# Side-chain substitutions in a nanobody against a Pseudomonas toxin

The target was a toxin from Pseudomonas, possibly a single domain of it.

Target sequence: MDALFIELPAFQKHRDDYLDEDLFLSFQLELLKNPEAGDLIEETGGLRKIRFCDQRRGKGKRSGLRIIYYWWSGFDQFWLFTVYSKSDQDDLTPAQRKLFRQTLDRELNTRTHYET

Starting nanobody, numbered sequentially like the target: QVQLAESGGGLVQAGGSLRLSCAASGRISEFKLMGWFRQAPGKERDFVAGIGRNPALTYYADSVKGRFTITRDNYKNTLYLQMDSLKPEDTAVYYCKGFQPNRSLGKSYGVWGQGTLVTVSS

A model of the two together, with the target as the first chain:
């Protein structure tokens, strides 16, 4: 099992809008400390939302971040789905939960056939 | 690929100290994120401490916070774990891990060392 963190396309697209390298590393360390730190999101098949704050900035619209991720415990992998600011959105909409569920199911099918 | 090798394990009495080292065969600066993990007999491998590119960016498991200190020295190509006030429950094989990012693939790959045994007697 070589990959530990996998960024899905939405996360890759938005990462630089919200996370500099040091902030991203601090987020990765928090997940390594506690993979289940995020709250489970209903109807997504196991996605989690973790609240994260750039304490070096203190204030401004990026102080409250949300990262959606999946912890694939059988393979010790984190799948990073997206990142956004609290000021833009707090909870996923039902449509977003449905879309993320479908994305998760597709990724599990693909990777289960290759990872075994 | 860069290889990692741990050293400094051994037998120590409770309350004692050890310093673990993790040497890299290549440039340790290629690892933007590094950490120490441990595996006690019959248990899963657990996070102990992590460090970022900025050496002030450190994280610790609650069970070791205040007792252990992670550092990295990119010039000496070495990651360290200073372990103070050791307890019998700290007995485990300790592994270092480096994380190599691949930005174009959106992945971060882990590289493990071979492990070094730490035994803390009561």
């Amino acid at each position: 099992m070589d990959a530990l963190f996998i960024e899905l396309p939405a996360f890759q697209k938005h990462r630089d809008d919200y996370l500099d390298e040091d902030l991203f590393l601090s987020f990765q360390l928090e997940l390594l400390k506690n993979p289940e730190a995020g709250d489970l999101i209903e109807e997504t098949g196991g996605l989690r939302k973790i609240r994260f704050c750039d304490q070096r900035r203190g204030k401004g619209k990026r102080s409250g971040l949300r990262i959606i991720y999946y912890w694939w415990s059988g393979f010790d992998q984190f799948w990073l789905f997206t990142v956004y600011s609290k000021s833009d959105q707090d909870d996923l909409t039902p449509a977003q939960r449905k879309l993320f569920r479908q994305t998760l199911d597709r990724e599990l099918n693909t990777r289960t056939h290759y990872e075994t | 690929q860069v290889q990692l090798a741990e050293s400094g394990g051994g037998l120590v009495q409770a309350g004692g100290s050890l310093r673990l080292s993790c040497a890299a065969s290549g440039r340790i600066s290629e690892f933007k994120l590094m950490g120490w993990f441990r595996q006690a007999p019959g248990k899963e491998r657990d996070f102990v401490a992590g460090i970022g590119r900025n050496p002030a960016l450190t994280y610790y498991a609650d069970s070791v916070k205040g007792r252990f200190t992670i550092t990295r020295d990119n010039y000496k190509n070495t990651l360290y774990l200073q372990m103070d006030s050791l307890k019998p429950e700290d007995t485990a094989v300790y592994y270092c891990k480096g994380f190599q990012p691949n930005r174009s693939l959106g992945k971060s790959y882990g590289v493990w060392g071979q492990g070094t045994l730490v035994t803390v007697s009561s």

All structures and binding outcomes described here were predicted by computation, and none was measured.

## Trial 1: L57F and S108R

The binder's L57, in CDR2, lay against L25, S26 and L29 of a target helix. Its S108, in CDR3, touched target F5 and formed backbone hydrogen bonds with L4 and F5. The pair amounted to a large downgrade in predicted binding, and the starting design remained the current lead. The variant could not be placed reliably on the target. Both replacements were bulkier, so crowding at either site was a possible cause.

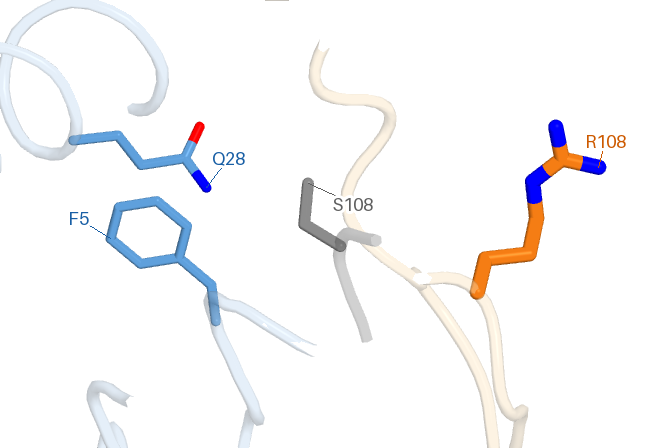
S108R laid onto the earlier pose beside target F5 and Q28, with the old side chain in gray, the new one in orange and target residues in blue. These views use one predicted model apiece and draw its polar contacts as dashes; some don't hold up in repeat predictions, and the text doesn't count them.

## Trial 2: K107V and S108T

In CDR3, K107 rested on target I6 near the positively charged R111, while S108 paired with the target strand at L4 and F5. These substitutions were predicted to help binding, and both entered the current lead. V107 touched target A3, and T108 kept the backbone pairing while adding a hydrogen bond to target Q28. Relief of charge repulsion, the new bond and the preference of β-branched residues for strands may all have contributed.

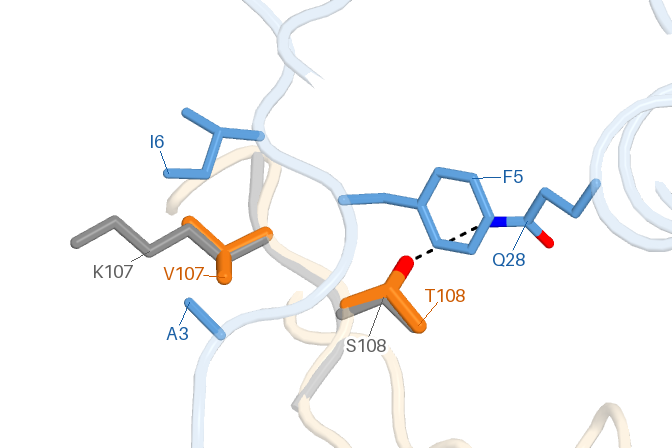
K107V and S108T with target A3, F5, I6 and Q28.

## Trial 3: K32N

In the current lead, K32 of CDR1 touched target E21 and L25 and formed a salt bridge with E21. After K32N, the modelled interface was plausibly more stable, and the substitution was carried forward. N32 retained only the contact with L25, so the contacts did not explain the gain. An exposed salt bridge may have repaid little of the cost of immobilizing a flexible lysine.

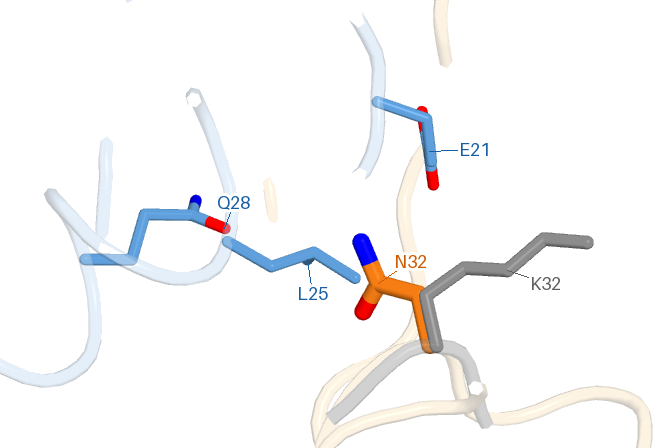
K32N with target E21, L25 and Q28.

## Trial 4: L33I and L57R

The binder's L33, in CDR1, sat against target L25, Q28 and L29, and its L57 now touched only L25. Together, the substitutions seemed to hurt predicted binding badly and were discarded. I33 kept the same partners, whereas R57 left L25 to touch target D22 and hydrogen-bond to S26, as binder Y59 also did. Trading a hydrophobic contact for polar ones made position 57 the likelier culprit.

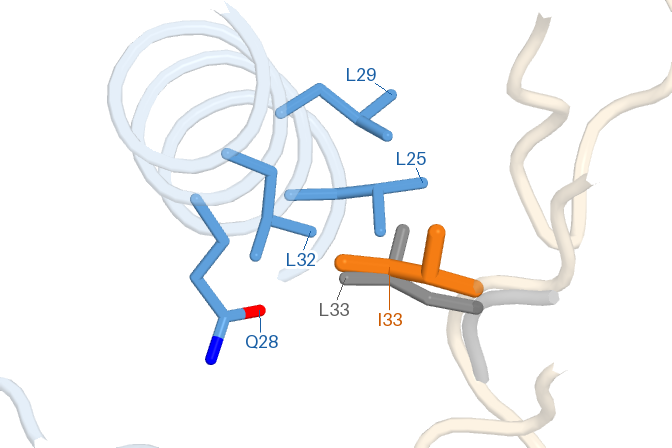
L33I with target L25, Q28, L29 and L32.

## Trial 5: G50P and L105Y

G50 in CDR2 only grazed target L29, and L105 in CDR3 only grazed target Q12. This pair represented a steep drop in expected binding, and the current lead stood. P50 pressed against L29, while Y105 stayed marginal. However, binder L33 lost target Q28, and the framework residue F47 lost target L32 and K33. Proline may have distorted the binder or displaced the helix, though its effect was not isolated.

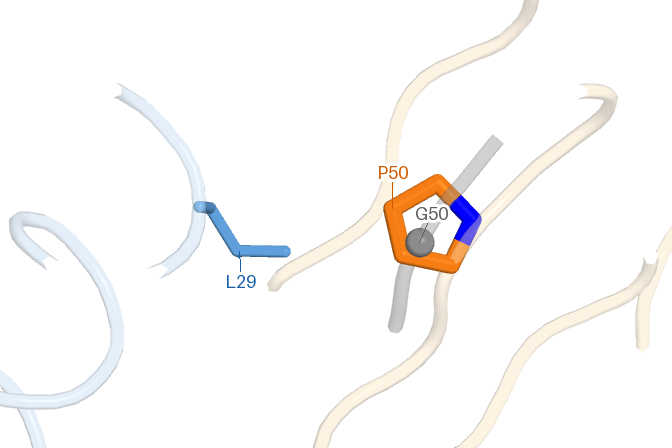
G50P with target L29.

## Trial 6: G106Y

G106 of CDR3 formed a backbone hydrogen bond with target E7. Tyrosine here made no clear difference to predicted binding and was not retained. Y106 preserved the bond and laid its ring against target E7 and Q12, and binder Y59 gained a bond to the target's S26 backbone. Meanwhile, binder R103 lost its backbone bond to Q12 and its packing against R15. The gains and losses apparently cancelled.

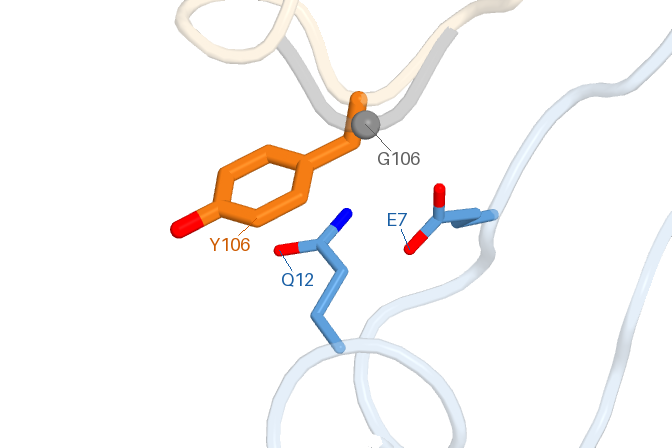
G106Y with target E7 and Q12.

## Trial 7: G110Y

G110, further along CDR3, was hydrogen-bonded backbone to backbone with target D2. The interface after G110Y was predicted to be less stable, so glycine stayed. Y110 kept the bond and added contacts with target D2, A3 and L4. The added contacts did not account for a loss, but the loop may have needed the backbone freedom of glycine.

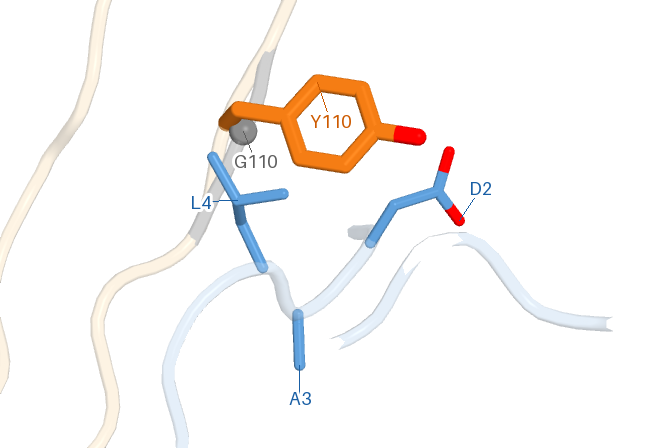
G110Y with target D2, A3 and L4.

## Trial 8: N54H and T108M

N54 in CDR2 brushed target D22, while binder T108 paired with the target strand and hydrogen-bonded to Q28. The computed verdict on this pair was much weaker binding, and neither substitution was kept. H54 remained peripheral, and binder Y59 gained a bond to the target's S26 backbone. M108 preserved the strand pairing and touched F5 and Q28 but, lacking a hydroxyl, lost the bond to Q28. That loss plausibly contributed.

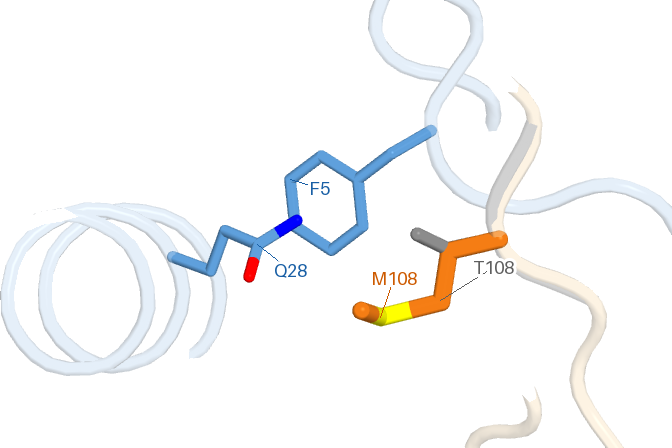
T108M with target F5 and Q28.

## Trial 9: G50E and Y59F

In CDR2, G50 made glancing contact with target L29, and Y59 lay across target L29 and E30. The combination was a severe setback for predicted binding, leaving the current lead unchanged. E50 pushed against L29, and F59 merely brushed target K33. Binder L33 lost target Q28, F47 lost L32, and the framework's D62 lost its salt bridge to K33. The resemblance to the G50P variant suggested little room at position 50, although the missing tyrosine hydroxyl may also have mattered.

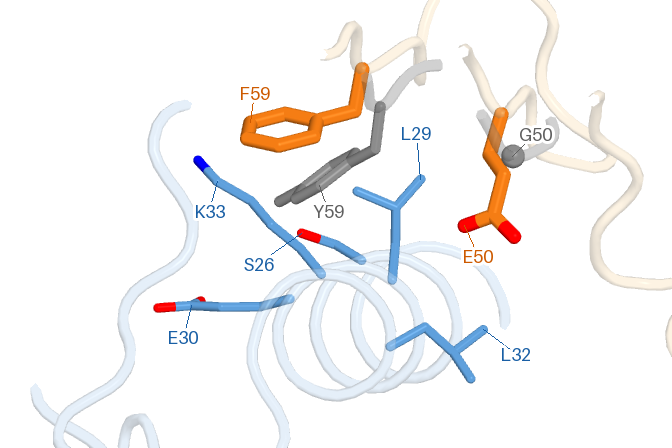
G50E and Y59F with target S26, L29, E30, L32 and K33.

## Trial 10: L57R and T108S

Binder L57 touched target L25, and binder T108 engaged L4, F5 and Q28. Changing both was expected to hurt binding greatly, and the variant was set aside. S108 reproduced the threonine's contacts, including the bond to Q28. R57 left L25 for a salt bridge with target D22, and binder L33 lost Q28. As in trial 4, a polar interaction seemed a poor substitute for leucine against the helix.

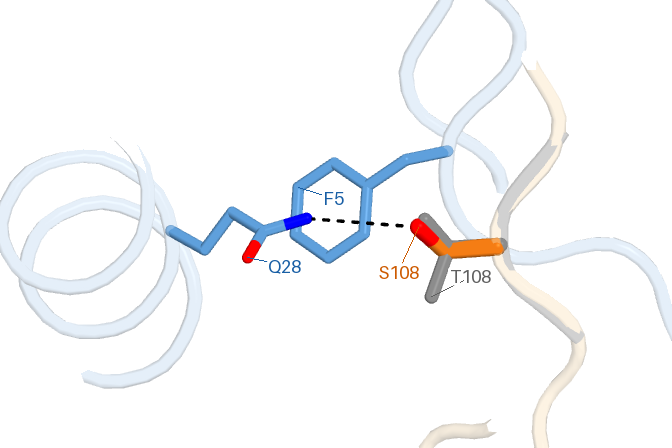
T108S with target F5 and Q28.

## Trial 11: L57F

Here the binder's L57, resting on target L25, was changed alone. With phenylalanine, the modelled interface was far less stable, and leucine was retained. F57 reached target L25, S26 and L29, but binder L33 lost Q28. The rigid ring may have shifted the helix away from its neighbors on the binder. Hydrophobicity alone was evidently insufficient, and this substitution could have accounted for much of the result in trial 1.

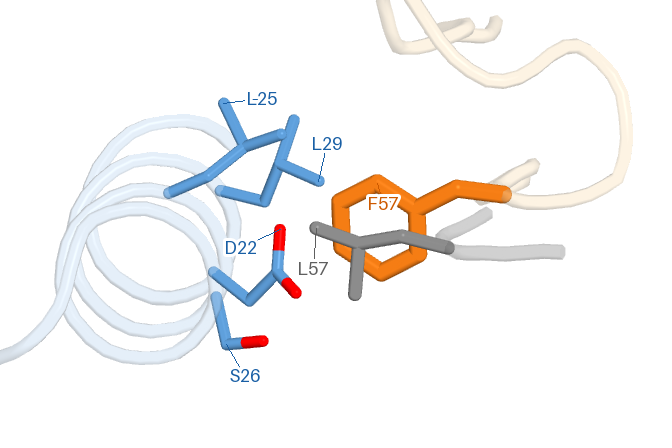
L57F with target D22, L25, S26 and L29.

## Trial 12: Y59F and T108I

Binder Y59 covered target L29 and E30, and the hydroxyl-bearing T108 bonded to Q28 beside the paired strands. These substitutions appeared highly damaging to predicted binding and were dropped. No dependable bound arrangement emerged, so new contacts could not be assigned. Each substitution removed a hydroxyl, which suggested that at least one of those groups helped to position the binder.

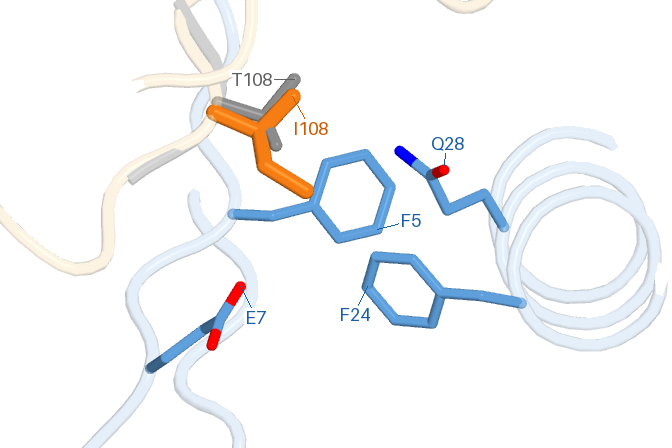
T108I with target F5, E7, F24 and Q28.

## Trial 13: N54G and T108S

Binder N54 lay at the fringe of the interface near target D22, and T108 contacted L4, F5 and Q28. The pair counted as a downgrade in predicted binding and was not adopted. G54 made no consistent contact, S108 kept the threonine's partners, and binder Y59 gained a bond to the target's S26 backbone. The contacts explained little. Both substitutions could have made their loops more flexible, raising the cost of ordering them.

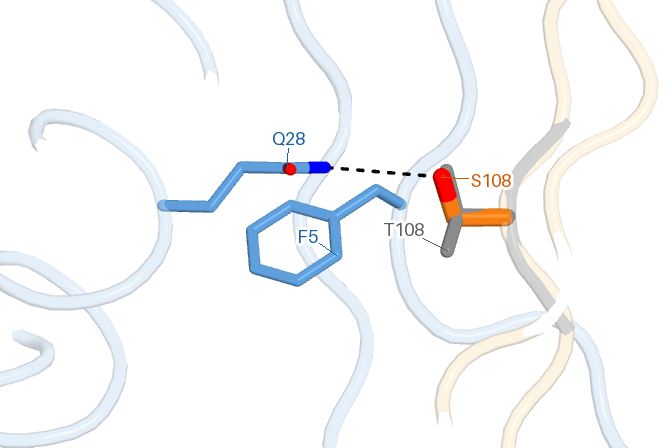
T108S with target F5 and Q28.

## Trial 14: L33I and F99L

Binder L33 met target L25, Q28 and L29, while F99 in CDR3 spanned target L4 and L32. The two substitutions were computed to improve binding, and both joined the current lead. I33 kept the same partners, L99 touched L4 and F5, and binder Y59 bonded to the target's S26 backbone. The smaller leucine may have fitted the strand better, though the credit could not be divided. The result also supported L57R as the main liability in trial 4.

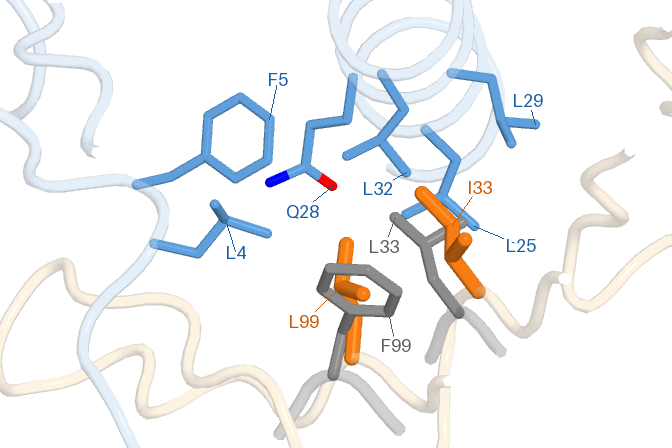
L33I and F99L with target L4, F5, L25, Q28, L29 and L32.

## Trial 15: L99Y and L105D

Binder L99 nestled against target L4 and F5, and L105 skimmed target Q12. The resulting interface was predicted to be much less stable, and the current lead stood. Y99 touched L4 and L32 instead, while D105 remained marginal. Binder V107 gained target I6, but R103 lost its packing against R15 and T108 its bond to Q28. Either the larger ring or the new charge could have unsettled CDR3.

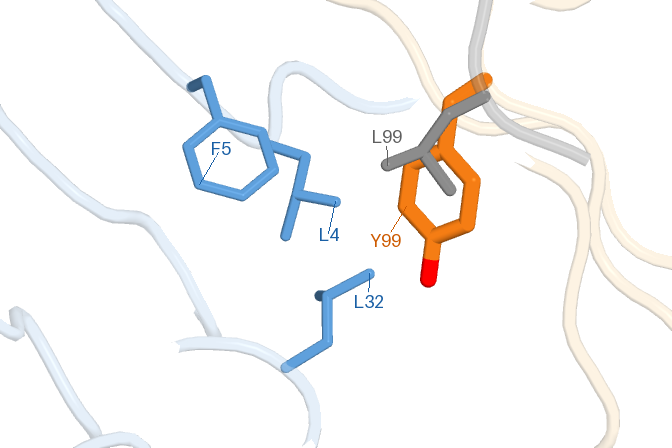
L99Y with target L4, F5 and L32.

## Trial 16: L99F and Y109S

Binder L99 touched target L4 and F5, and Y109 in CDR3 covered M1, D2 and A3 at the target's N-terminus. This pair seemed to weaken binding in the prediction and was not kept. F99 exchanged F5 for L32, and S109 reached only M1. Reduced coverage of the N-terminus, a poorer fit of the ring at position 99, or both could have been responsible.

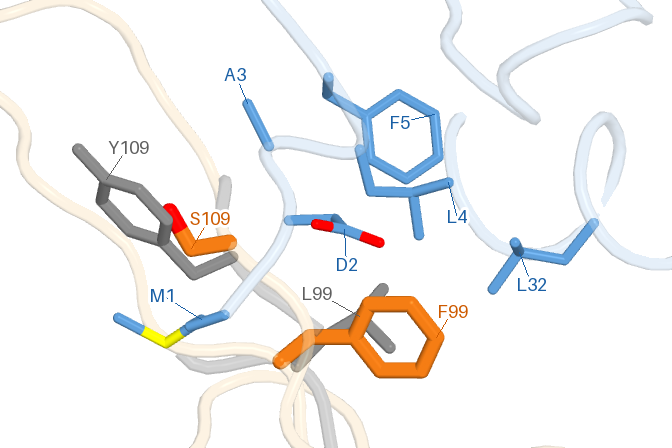
L99F and Y109S with target M1, D2, A3, L4, F5 and L32.

## Trial 17: R103T and Y109N

R103 in CDR3 formed a salt bridge with target D16 and lay along R15 despite their shared positive charge. Binder Y109 covered target M1, D2 and A3. Replacing both was a step down in expected binding, so the current lead was unchanged. T103 only brushed target Q12, while N109 touched D2 and bonded to the A3 backbone. That bond apparently could not offset the combined loss of the salt bridge and the aromatic surface.

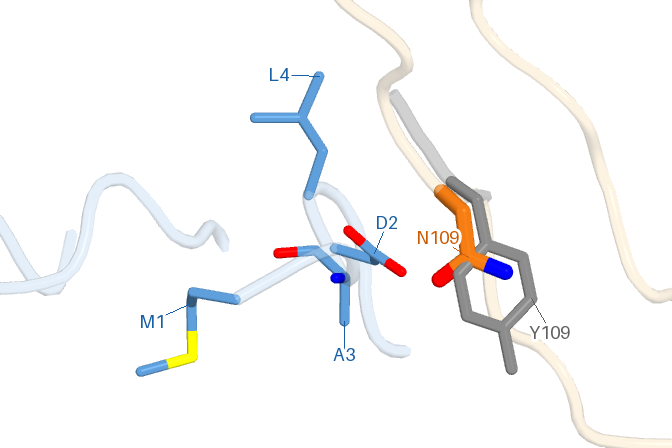
Y109N with target M1, D2, A3 and L4.

## Trial 18: N32D

The binder's N32 rested against target L25. Aspartate left predicted binding about the same, and asparagine was kept. D32 preserved the L25 contact while bringing a negative charge near target E21. Together with trial 3, this suggested that a short side chain mattered more here than charge complementarity.

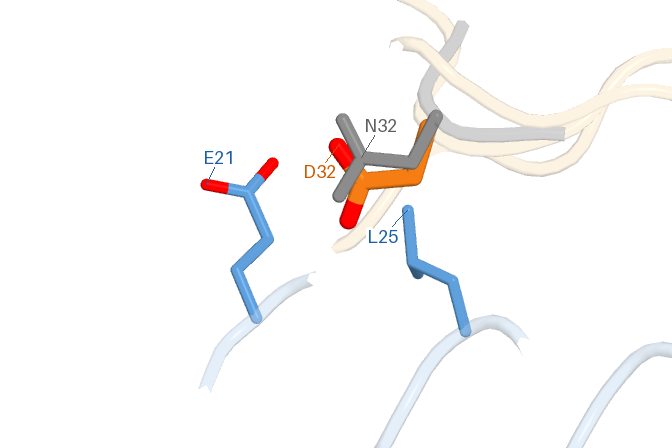
N32D with target E21 and L25.

## The final design

The best design overall came from trial 14 and carried K32N, L33I, F99L, K107V and S108T. Its modelled interface was confidently placed, and its predicted binding was far better than that of the starting nanobody.

Final sequence: QVQLAESGGGLVQAGGSLRLSCAASGRISEFNIMGWFRQAPGKERDFVAGIGRNPALTYYADSVKGRFTITRDNYKNTLYLQMDSLKPEDTAVYYCKGLQPNRSLGVTYGVWGQGTLVTVSS

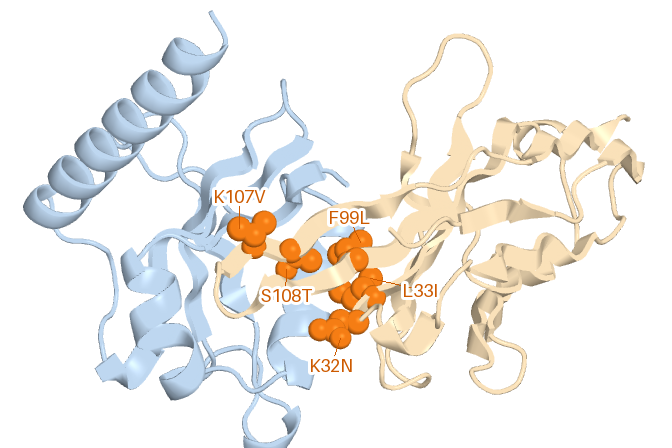
The final complex, with the target in pale blue, the binder in pale orange and the side chains that differ from the start as orange spheres.

## What this target wants from a binder

The predictions favored a binder that engaged both the target's N-terminal strand and its helix from E21 to K33. Along the strand, binder positions 106, 108 and 110 supplied backbone hydrogen bonds. The preferred combination placed valine at 107, threonine at 108 with its hydroxyl reaching target Q28, a broad tyrosine at 109 and glycine at 110. Leucine at 99 covered target L4 and F5.

Against the helix, the predictions favored aliphatic residues at binder positions 33 and 57 around target L25 and L29, tyrosine at 59 and a short polar residue at 32. Binder F47 covered target L32 and K33. At the rim, binder R53, D62 and R103 formed salt bridges with target E21, K33 and D16, respectively.

The clearest substitutions to avoid were phenylalanine at 57 and tyrosine at 110, each unfavorable in the predictions on its own. Evidence from paired substitutions also argued against arginine at 57, filling the space at G50, removing the hydroxyls at 59 and 108, returning a ring to 99 and shrinking 103 or 109. Extra contacts and new salt bridges did not reliably improve predicted binding, particularly when neighboring contacts were lost in exchange.